# Editing a nanobody against ribosomal protein eS17

A methionine, its flexible nonpolar side chain flanked by a lysine and an arginine, marks a helix of small ribosomal subunit protein eS17 from the DPANN archaea. This helix and a nearby loop form the core of the target site.

Target sequence: MGRIKTDMVKRVSIQLVETHPEKFSRNFERNKEALKGLAEVRSKKLRNVIAGYSVRLKRQSEEGTKSRRKKL

Starting nanobody: QVQLQESGGGLVQPGGSLRLSCAASGDRSSNILMGWYRQSPGKQRELVATIYDVEIITHVYSVKGRFTISRENAKNAWYLQMNSLKPEDTGVYYCHAYDSGGRESWGQGTQVTVSS

Co-folded model of the target and the binder:
Amino acid sequence: MGRIKTDMVKRVSIQLVETHPEKFSRNFERNKEALKGLAEVRSKKLRNVIAGYSVRLKRQSEEGTKSRRKKL
Amino acid sequence: QVQLQESGGGLVQPGGSLRLSCAASGDRSSNILMGWYRQSPGKQRELVATIYDVEIITHVYSVKGRFTISRENAKNAWYLQMNSLKPEDTGVYYCHAYDSGGRESWGQGTQVTVSS
């Protein structure tokens, strides 16, 4: 996967998690299921990358570095 | 930097349809993450749908199945087909682009009003 394509996939993942924080968790399989309702992704590899990055985003949020950033 | 112009907004009855267009000009890039956002008065601008190339399309839950985002490669244009419109879809719709350099661009917005 090229660097530019990877960057755009990360941006999509951030948008999805920020828009639907309640639909994503630290669980990869649950996040894959949540994606079925929110996104059409042409390849399973890209869908898995998005789901995997969403796990990382939720894990980072729980580490406290993002907990000071209240979104309201 | 890409410049964006929306069109296609208007007044429509509940259950009706509109098609919004977003035309890009200026510093054109083939690698653009495009999105449609909407904003009602007094509320925060919210994401509606995004598209990256033909690989990834997203929709927020409230518009899934009713709205379709698409891209016209040859003209650097994007569309939002809005069907089964509801009063809660009322707002100003903006197109937004992340270009290959990581820069953001916004259109000036087009009003969509859904009322009986």

All structures and outcomes here are computed, and none is measured. Numbering runs sequentially along each chain, without an antibody scheme. Edits are always to the binder, and each design is built from and compared with the best so far, called the working design.

Design 1. L33->F + Y98->S. Binder L33 in CDR1 rests against target R11 and V12, and Y98 in CDR3 against R11. The predicted binding call is a loss. F33 finds no lasting contact, while S98 hydrogen-bonds to target R11. One polar contact probably cannot replace the lost packing.

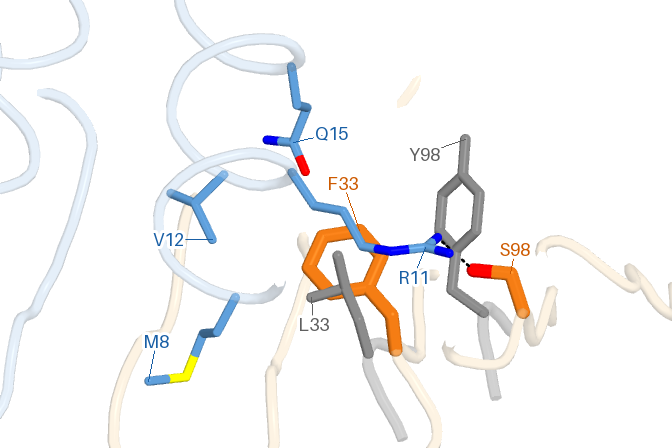
L33->F + Y98->S near target R11 and V12, with old side chains gray, new ones orange and target residues blue. Dashes in these pictures mark polar contacts in a single prediction; the text goes by what most predictions agree on, which may be fewer bonds.

Design 2. Y52->I + Y98->F + S100->T. Binder Y52 in CDR2 lies against target K5 and M8, Y98 meets R11, and S100 grazes M8. Against the working design, the variant is at a large predicted disadvantage. No reliable pose emerges, so contacts cannot explain why.

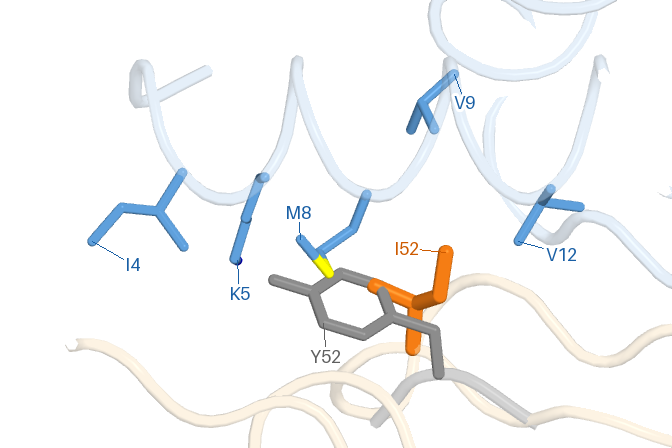
Y52->I beside target K5, M8 and V12.

Design 3. L33->E + Y52->F + I57->T. Binder L33 touches target R11 and V12, Y52 touches K5 and M8, and I57 pairs backbone to backbone with E40. The bottom line is improved predicted binding, and this becomes the working design. E33 forms a salt bridge with target R11, F52 spreads across M8, R11, V12 and Q15, and T57 keeps the backbone bond. Binder T50 replaces Y37 as a hydrogen-bond partner of target Q15. Charge pairing and broader ring packing plausibly help, though no edit is isolated.

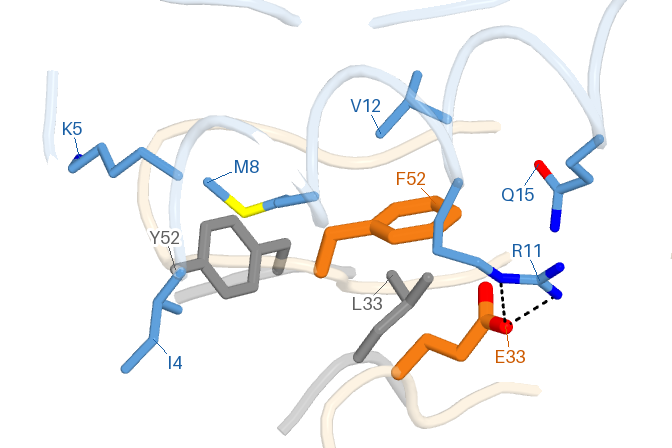
Y52->F + L33->E among target M8, R11, V12 and Q15.

Design 4. E33->W + T58->I. Binder E33 pairs with target R11, while T58 in CDR2 hydrogen-bonds to Q15 and touches L16. The computed call is a large loss. The pose is uncertain, but neither new side chain could reproduce the polar interaction it replaces, a likely cost.

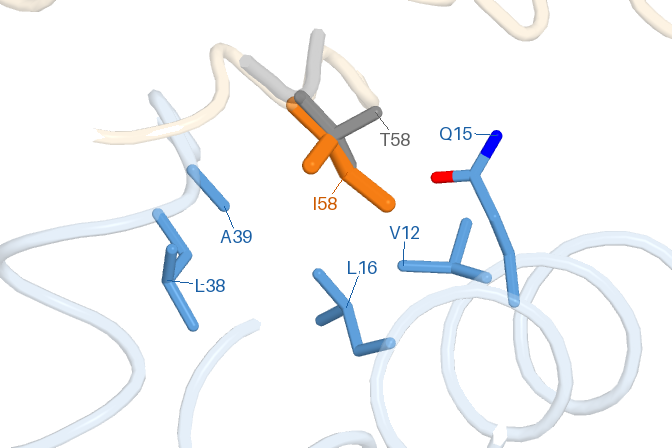
T58->I overlaid on the earlier pose, near target Q15 and L16.

Design 5. F52->L + I56->F + Y98->N. Binder F52 covers the helix, I56 in CDR2 nestles among target M8, V12, V41 and L46, and Y98 leans on R11. The predicted advantage goes strongly to the working design. The variant has no dependable placement, perhaps because its reshaped side chains no longer fit this nonpolar patch.

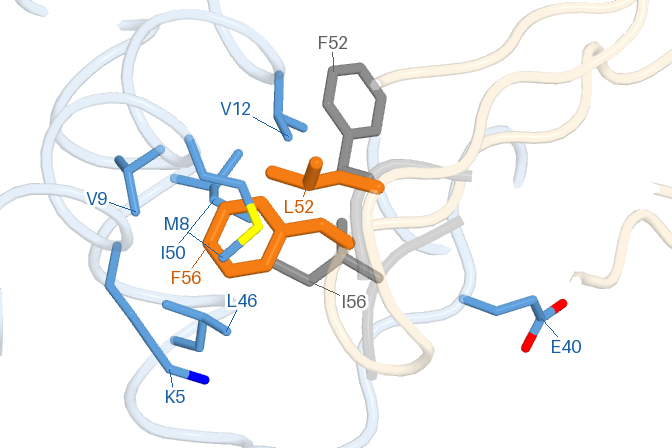
I56->F + F52->L overlaid on the earlier pose, near target M8, V12 and L46.

Design 6. D53->T + H59->E. In CDR2, D53 touches target M8, while H59 lies along the target loop from L38 to E40 and hydrogen-bonds to the backbones of G37 and L38. The bottom line is much poorer predicted binding. T53 still touches M8, but E59 keeps only the L38 bond. Lost loop packing and repulsion from target E40 may both contribute.

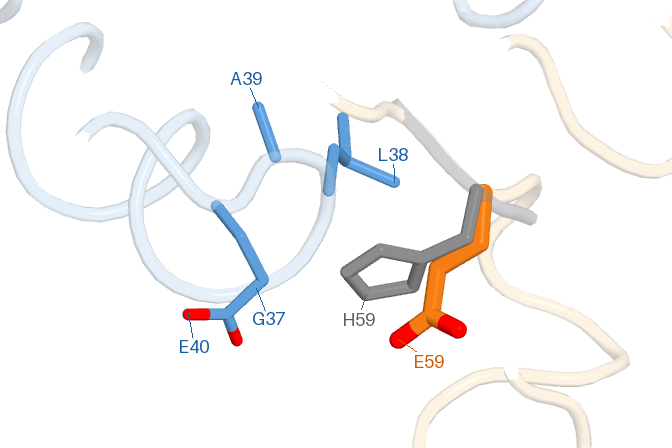
H59->E beside target G37, L38, A39 and E40.

Design 7. F52->Y + E55->D. Binder F52 sits on the helix, and E55 in CDR2 rests on target R42, sharing a backbone hydrogen bond. The modelled binding call is a loss. Y52 stays on the helix and hydrogen-bonds to target Q15, but D55 only skims the loop. That loosening, or the cost of burying a hydroxyl, could be responsible.

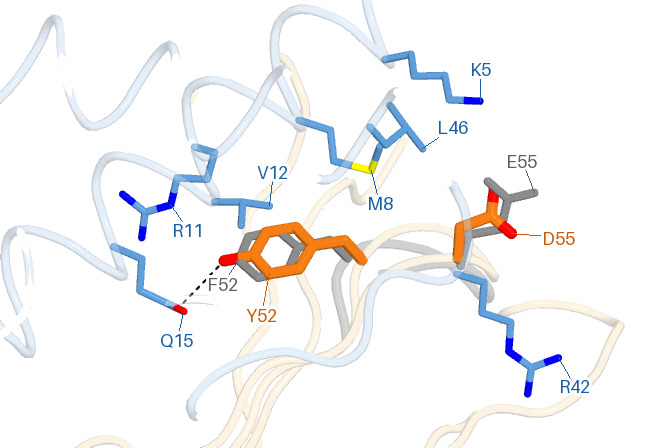
F52->Y + E55->D near target M8, Q15 and R42.

Design 8. F52->Y + E55->T + Y98->E. The old residues contact the target's helix, R42 and R11, respectively. In predicted binding, the working design has the advantage. Y52 again bonds to target Q15, and T55 preserves the R42 contacts. E98 gains a salt bridge to R11 as binder E33 loses its own, suggesting that the two acids compete for one arginine.

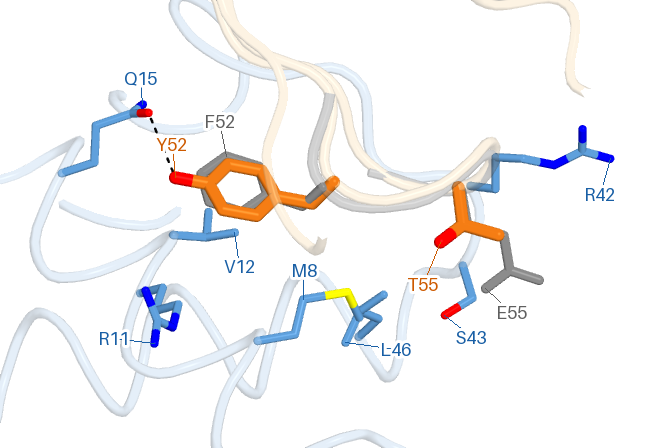
F52->Y + E55->T near target R11, Q15 and R42.

Design 9. E33->Y + I56->L + H59->S. Binder E33 holds target R11, I56 occupies the nonpolar patch, and H59 lines the loop. The upshot is far poorer computed binding. With no trustworthy pose, lost charge pairing and altered packing are only candidate causes.

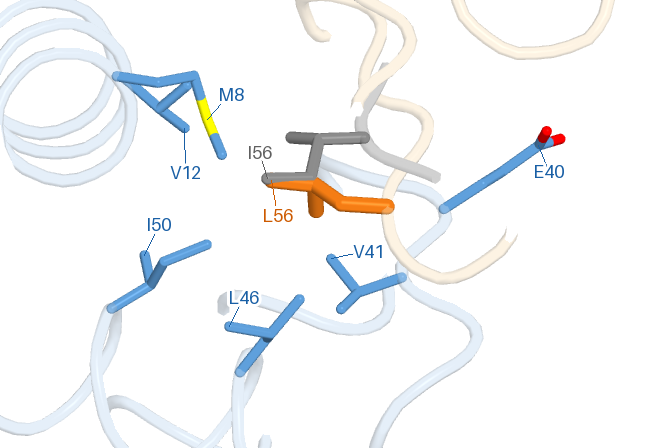
I56->L among target M8, V12, V41 and L46.

Design 10. E33->L + F52->Y + H59->F. Binder E33 and F52 engage the target helix, and H59 the loop. The predicted call is a large loss. L33 and Y52 resume their starting contacts, and F59 retains only the backbone bond to target L38. This seems to undo design 3's helix arrangement while also loosening the loop.

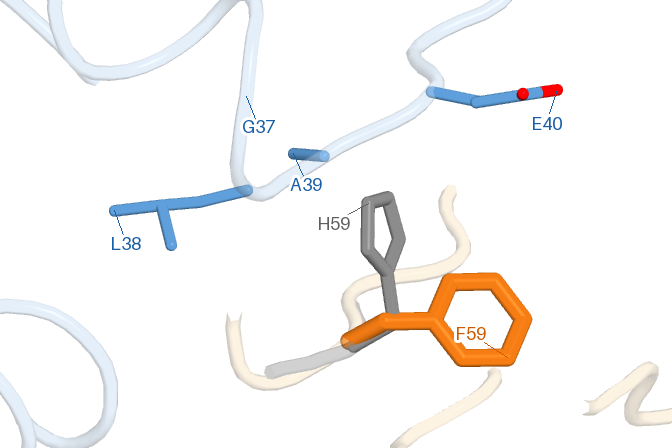
H59->F beside target G37, L38, A39 and E40.

Design 11. F52->L + V54->H + I56->N. Binder F52 and I56 share target M8 and V12, while V54 brushes R42. The modelled advantage lies heavily with the working design. The nanobody shifts, leaving L52 on target M8 and L46, H54 without a stable partner, and N56 just reaching S43 and L46. Polar asparagine probably suits the nonpolar patch poorly.

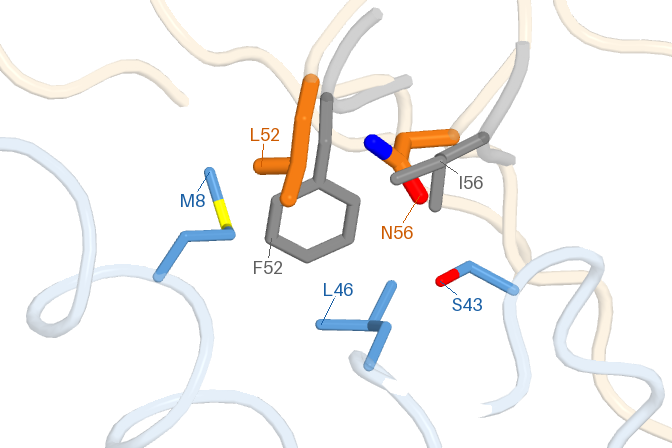
F52->L + I56->N near target M8, S43 and L46, with the earlier binder overlaid on the variant's pose.

Design 12. R28->T + S29->F + D53->N + E104->D. Binder D53 touches target M8, whereas R28 and S29 in CDR1 and E104 in CDR3 make no persistent contact. The bottom line is better predicted binding, making this the working design. N53 still touches M8, and the other three remain off the interface. Binder Y61 gains a backbone hydrogen bond to target H20, but some loop packing disappears. The contacts do not clearly explain the gain.

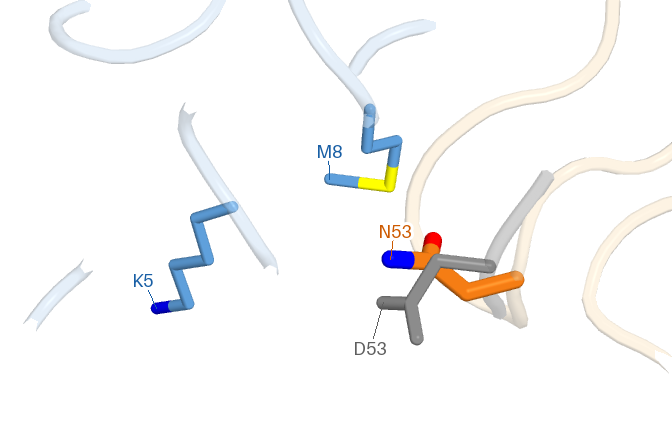
D53->N beside target K5 and M8.

Design 13. F29->S + N31->I + D99->T. None of these CDR1 and CDR3 residues consistently touches the target. The computed binding call is a large loss. No convincing pose is available to explain it, though the edits might disturb the binder's own loop shapes.

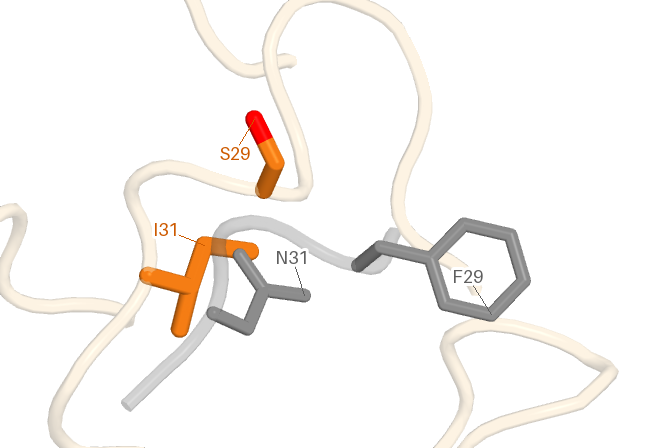
F29->S + N31->I, with no target residue near enough to draw.

Design 14. F52->L + I56->L + H59->V + Y98->E. Binder F52 and I56 cover the nonpolar patch, H59 bonds to the loop, and Y98 both touches and hydrogen-bonds to target R11. The working design holds a wide predicted advantage. The variant's placement is unresolved, hinting that hydrophobicity without matching shape is insufficient.

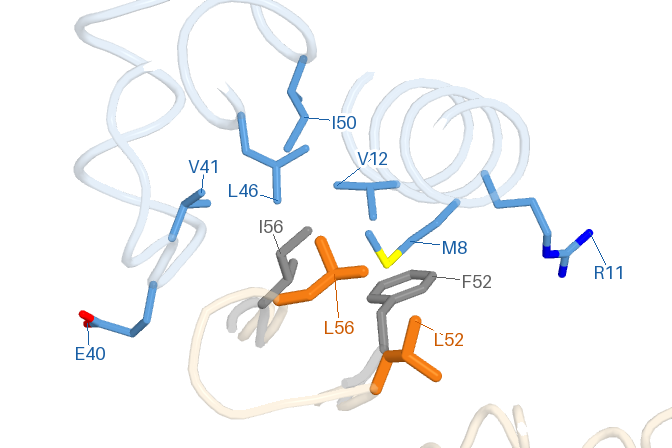
I56->L + F52->L overlaid on the earlier pose, near target M8, V12 and V41.

Design 15. E33->W + I56->K + Y98->D. Binder E33 and Y98 both contact target R11, and I56 sits between helix and loop. The result is much poorer expected binding. No pose is credible, but burying lysine's charge among nonpolar residues would probably be costly, as would losing the E33 salt bridge.

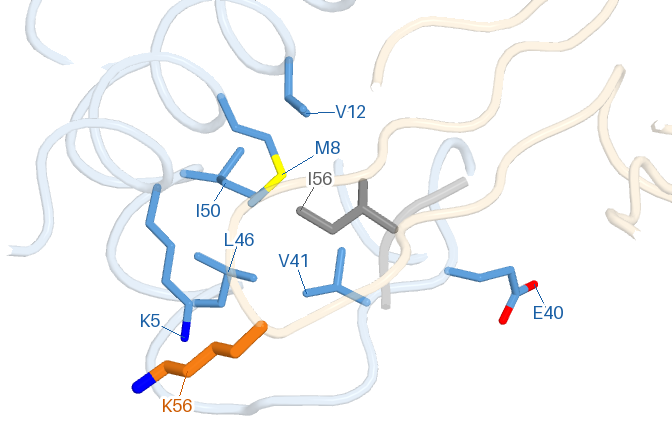
I56->K overlaid on the earlier pose, near target V12, V41 and L46.

Design 16. T50->I + F52->R + E55->R + T58->I. Both binder threonines hydrogen-bond to target Q15, F52 covers the helix, and E55 bonds to the backbone of R42. The predicted call is a heavy loss. In a changed pose, binder I50 and R55 make only glancing contact, R52 meets target I4 and M8, and I58 meets V12 and V41. Losing the Q15 bonds and bringing arginines to an already basic surface are plausible causes.

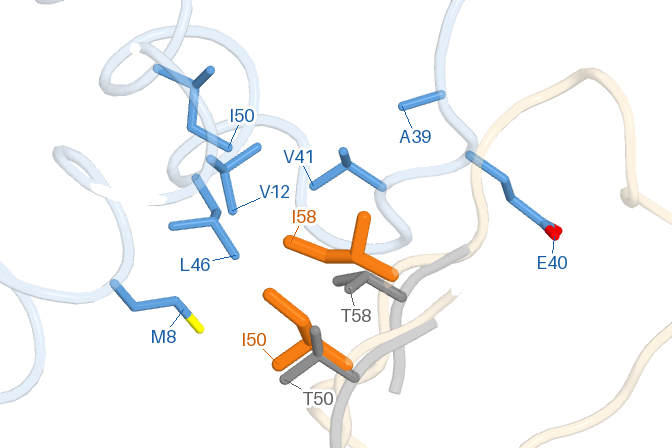
T58->I + T50->I near target M8, V12 and V41, with the earlier binder overlaid on the variant's pose.

Design 17. E33->R + I56->L + D104->L. Binder E33 pairs with target R11, I56 fills the nonpolar patch, and D104 has no regular partner. Computed binding favors the working design by far. The pose is undetermined, although placing one arginine opposite another suggests repulsion.

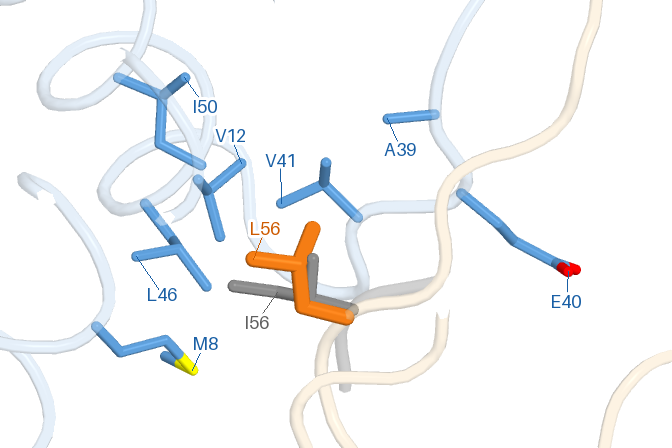
I56->L among target M8, V12, V41 and L46.

Design 18. M34->I + V54->D. Neither M34 in CDR1 nor V54 in CDR2 keeps a contact with the target. The bottom line is improved predicted binding, and both edits enter the working design. I34 stays off the interface, and D54 grazes target R42. Binder N31 now meets target I4, while E55 exchanges its R42 backbone bond for packing against M8. Attraction between D54 and the basic surface may help, as might internal repacking around I34.

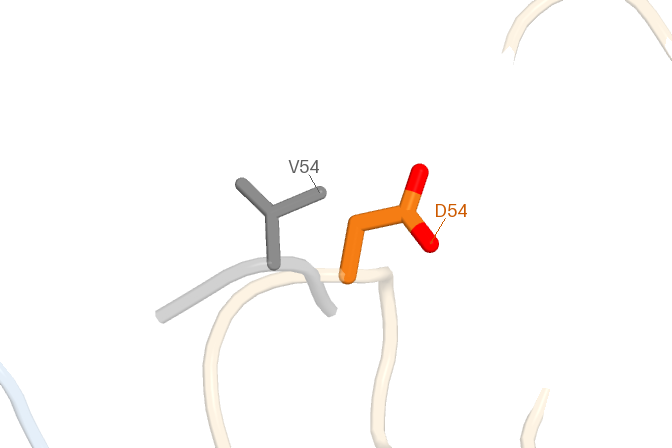
V54->D, with no target residue near enough to draw.

Design 19. N53->Y + I56->V + T57->D + T58->L. Binder N53 skims target I4 and M8, I56 fills the patch, T57 bonds to the E40 backbone, and T58 contacts Q15 and L16. The modelled call is a large loss. The nanobody repositions, with Y53 free, V56 on target S43, D57 salt-bridged to R42, and L58 on A39 and V41. The new salt bridge apparently cannot compensate for displacing CDR2.

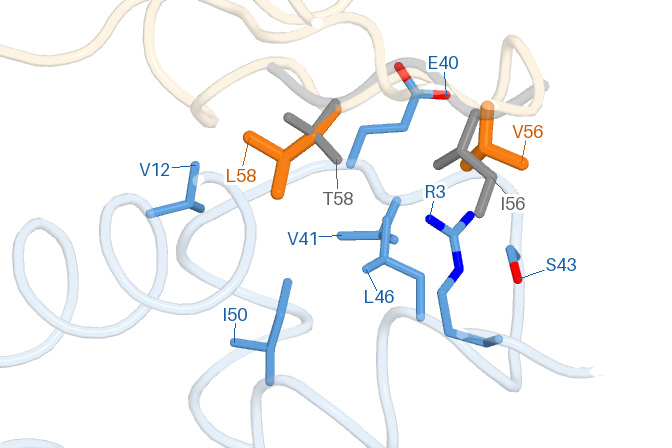
I56->V + T58->L near target V41 and S43, with the earlier binder overlaid on the variant's pose.

Design 18 is the best overall, with predicted binding far better than the start. It carries R28->T + S29->F + L33->E + M34->I + Y52->F + D53->N + V54->D + I57->T + E104->D.

Final sequence: QVQLQESGGGLVQPGGSLRLSCAASGDTFSNIEIGWYRQSPGKQRELVATIFNDEITTHVYSVKGRFTISRENAKNAWYLQMNSLKPEDTGVYYCHAYDSGGRDSWGQGTQVTVSS

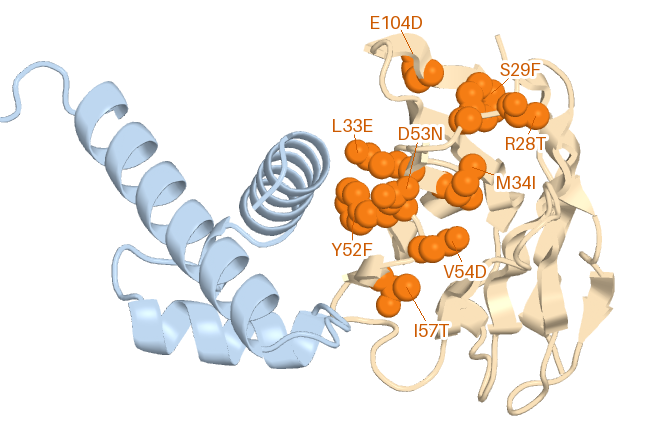
The final complex, with the target pale blue, the binder pale orange and side chains that differ from the start as orange spheres.

Because edits always come in groups, the preferences at single positions are inferences. The predictions favor a closely fitted nonpolar center, with binder F52 across target M8 and V12 and binder I56 reaching V41 and L46. Around it, they favor glutamate at binder position 33 and tyrosine at 98 for target R11, and small hydrogen-bonding threonines at 50 and 58 for target Q15. Binder T57 and H59 secure the target loop through its backbone, with histidine making contacts that glutamate and phenylalanine lack. An acid at binder position 54, near target R42, also appears welcome.

The predictions disfavor reshaping binder position 56 or making it polar, removing the ring at 52, replacing H59, and putting purely nonpolar side chains in place of the threonines facing target Q15. They also argue against crowding a second acid onto target R11 or bringing positive charge to this basic site.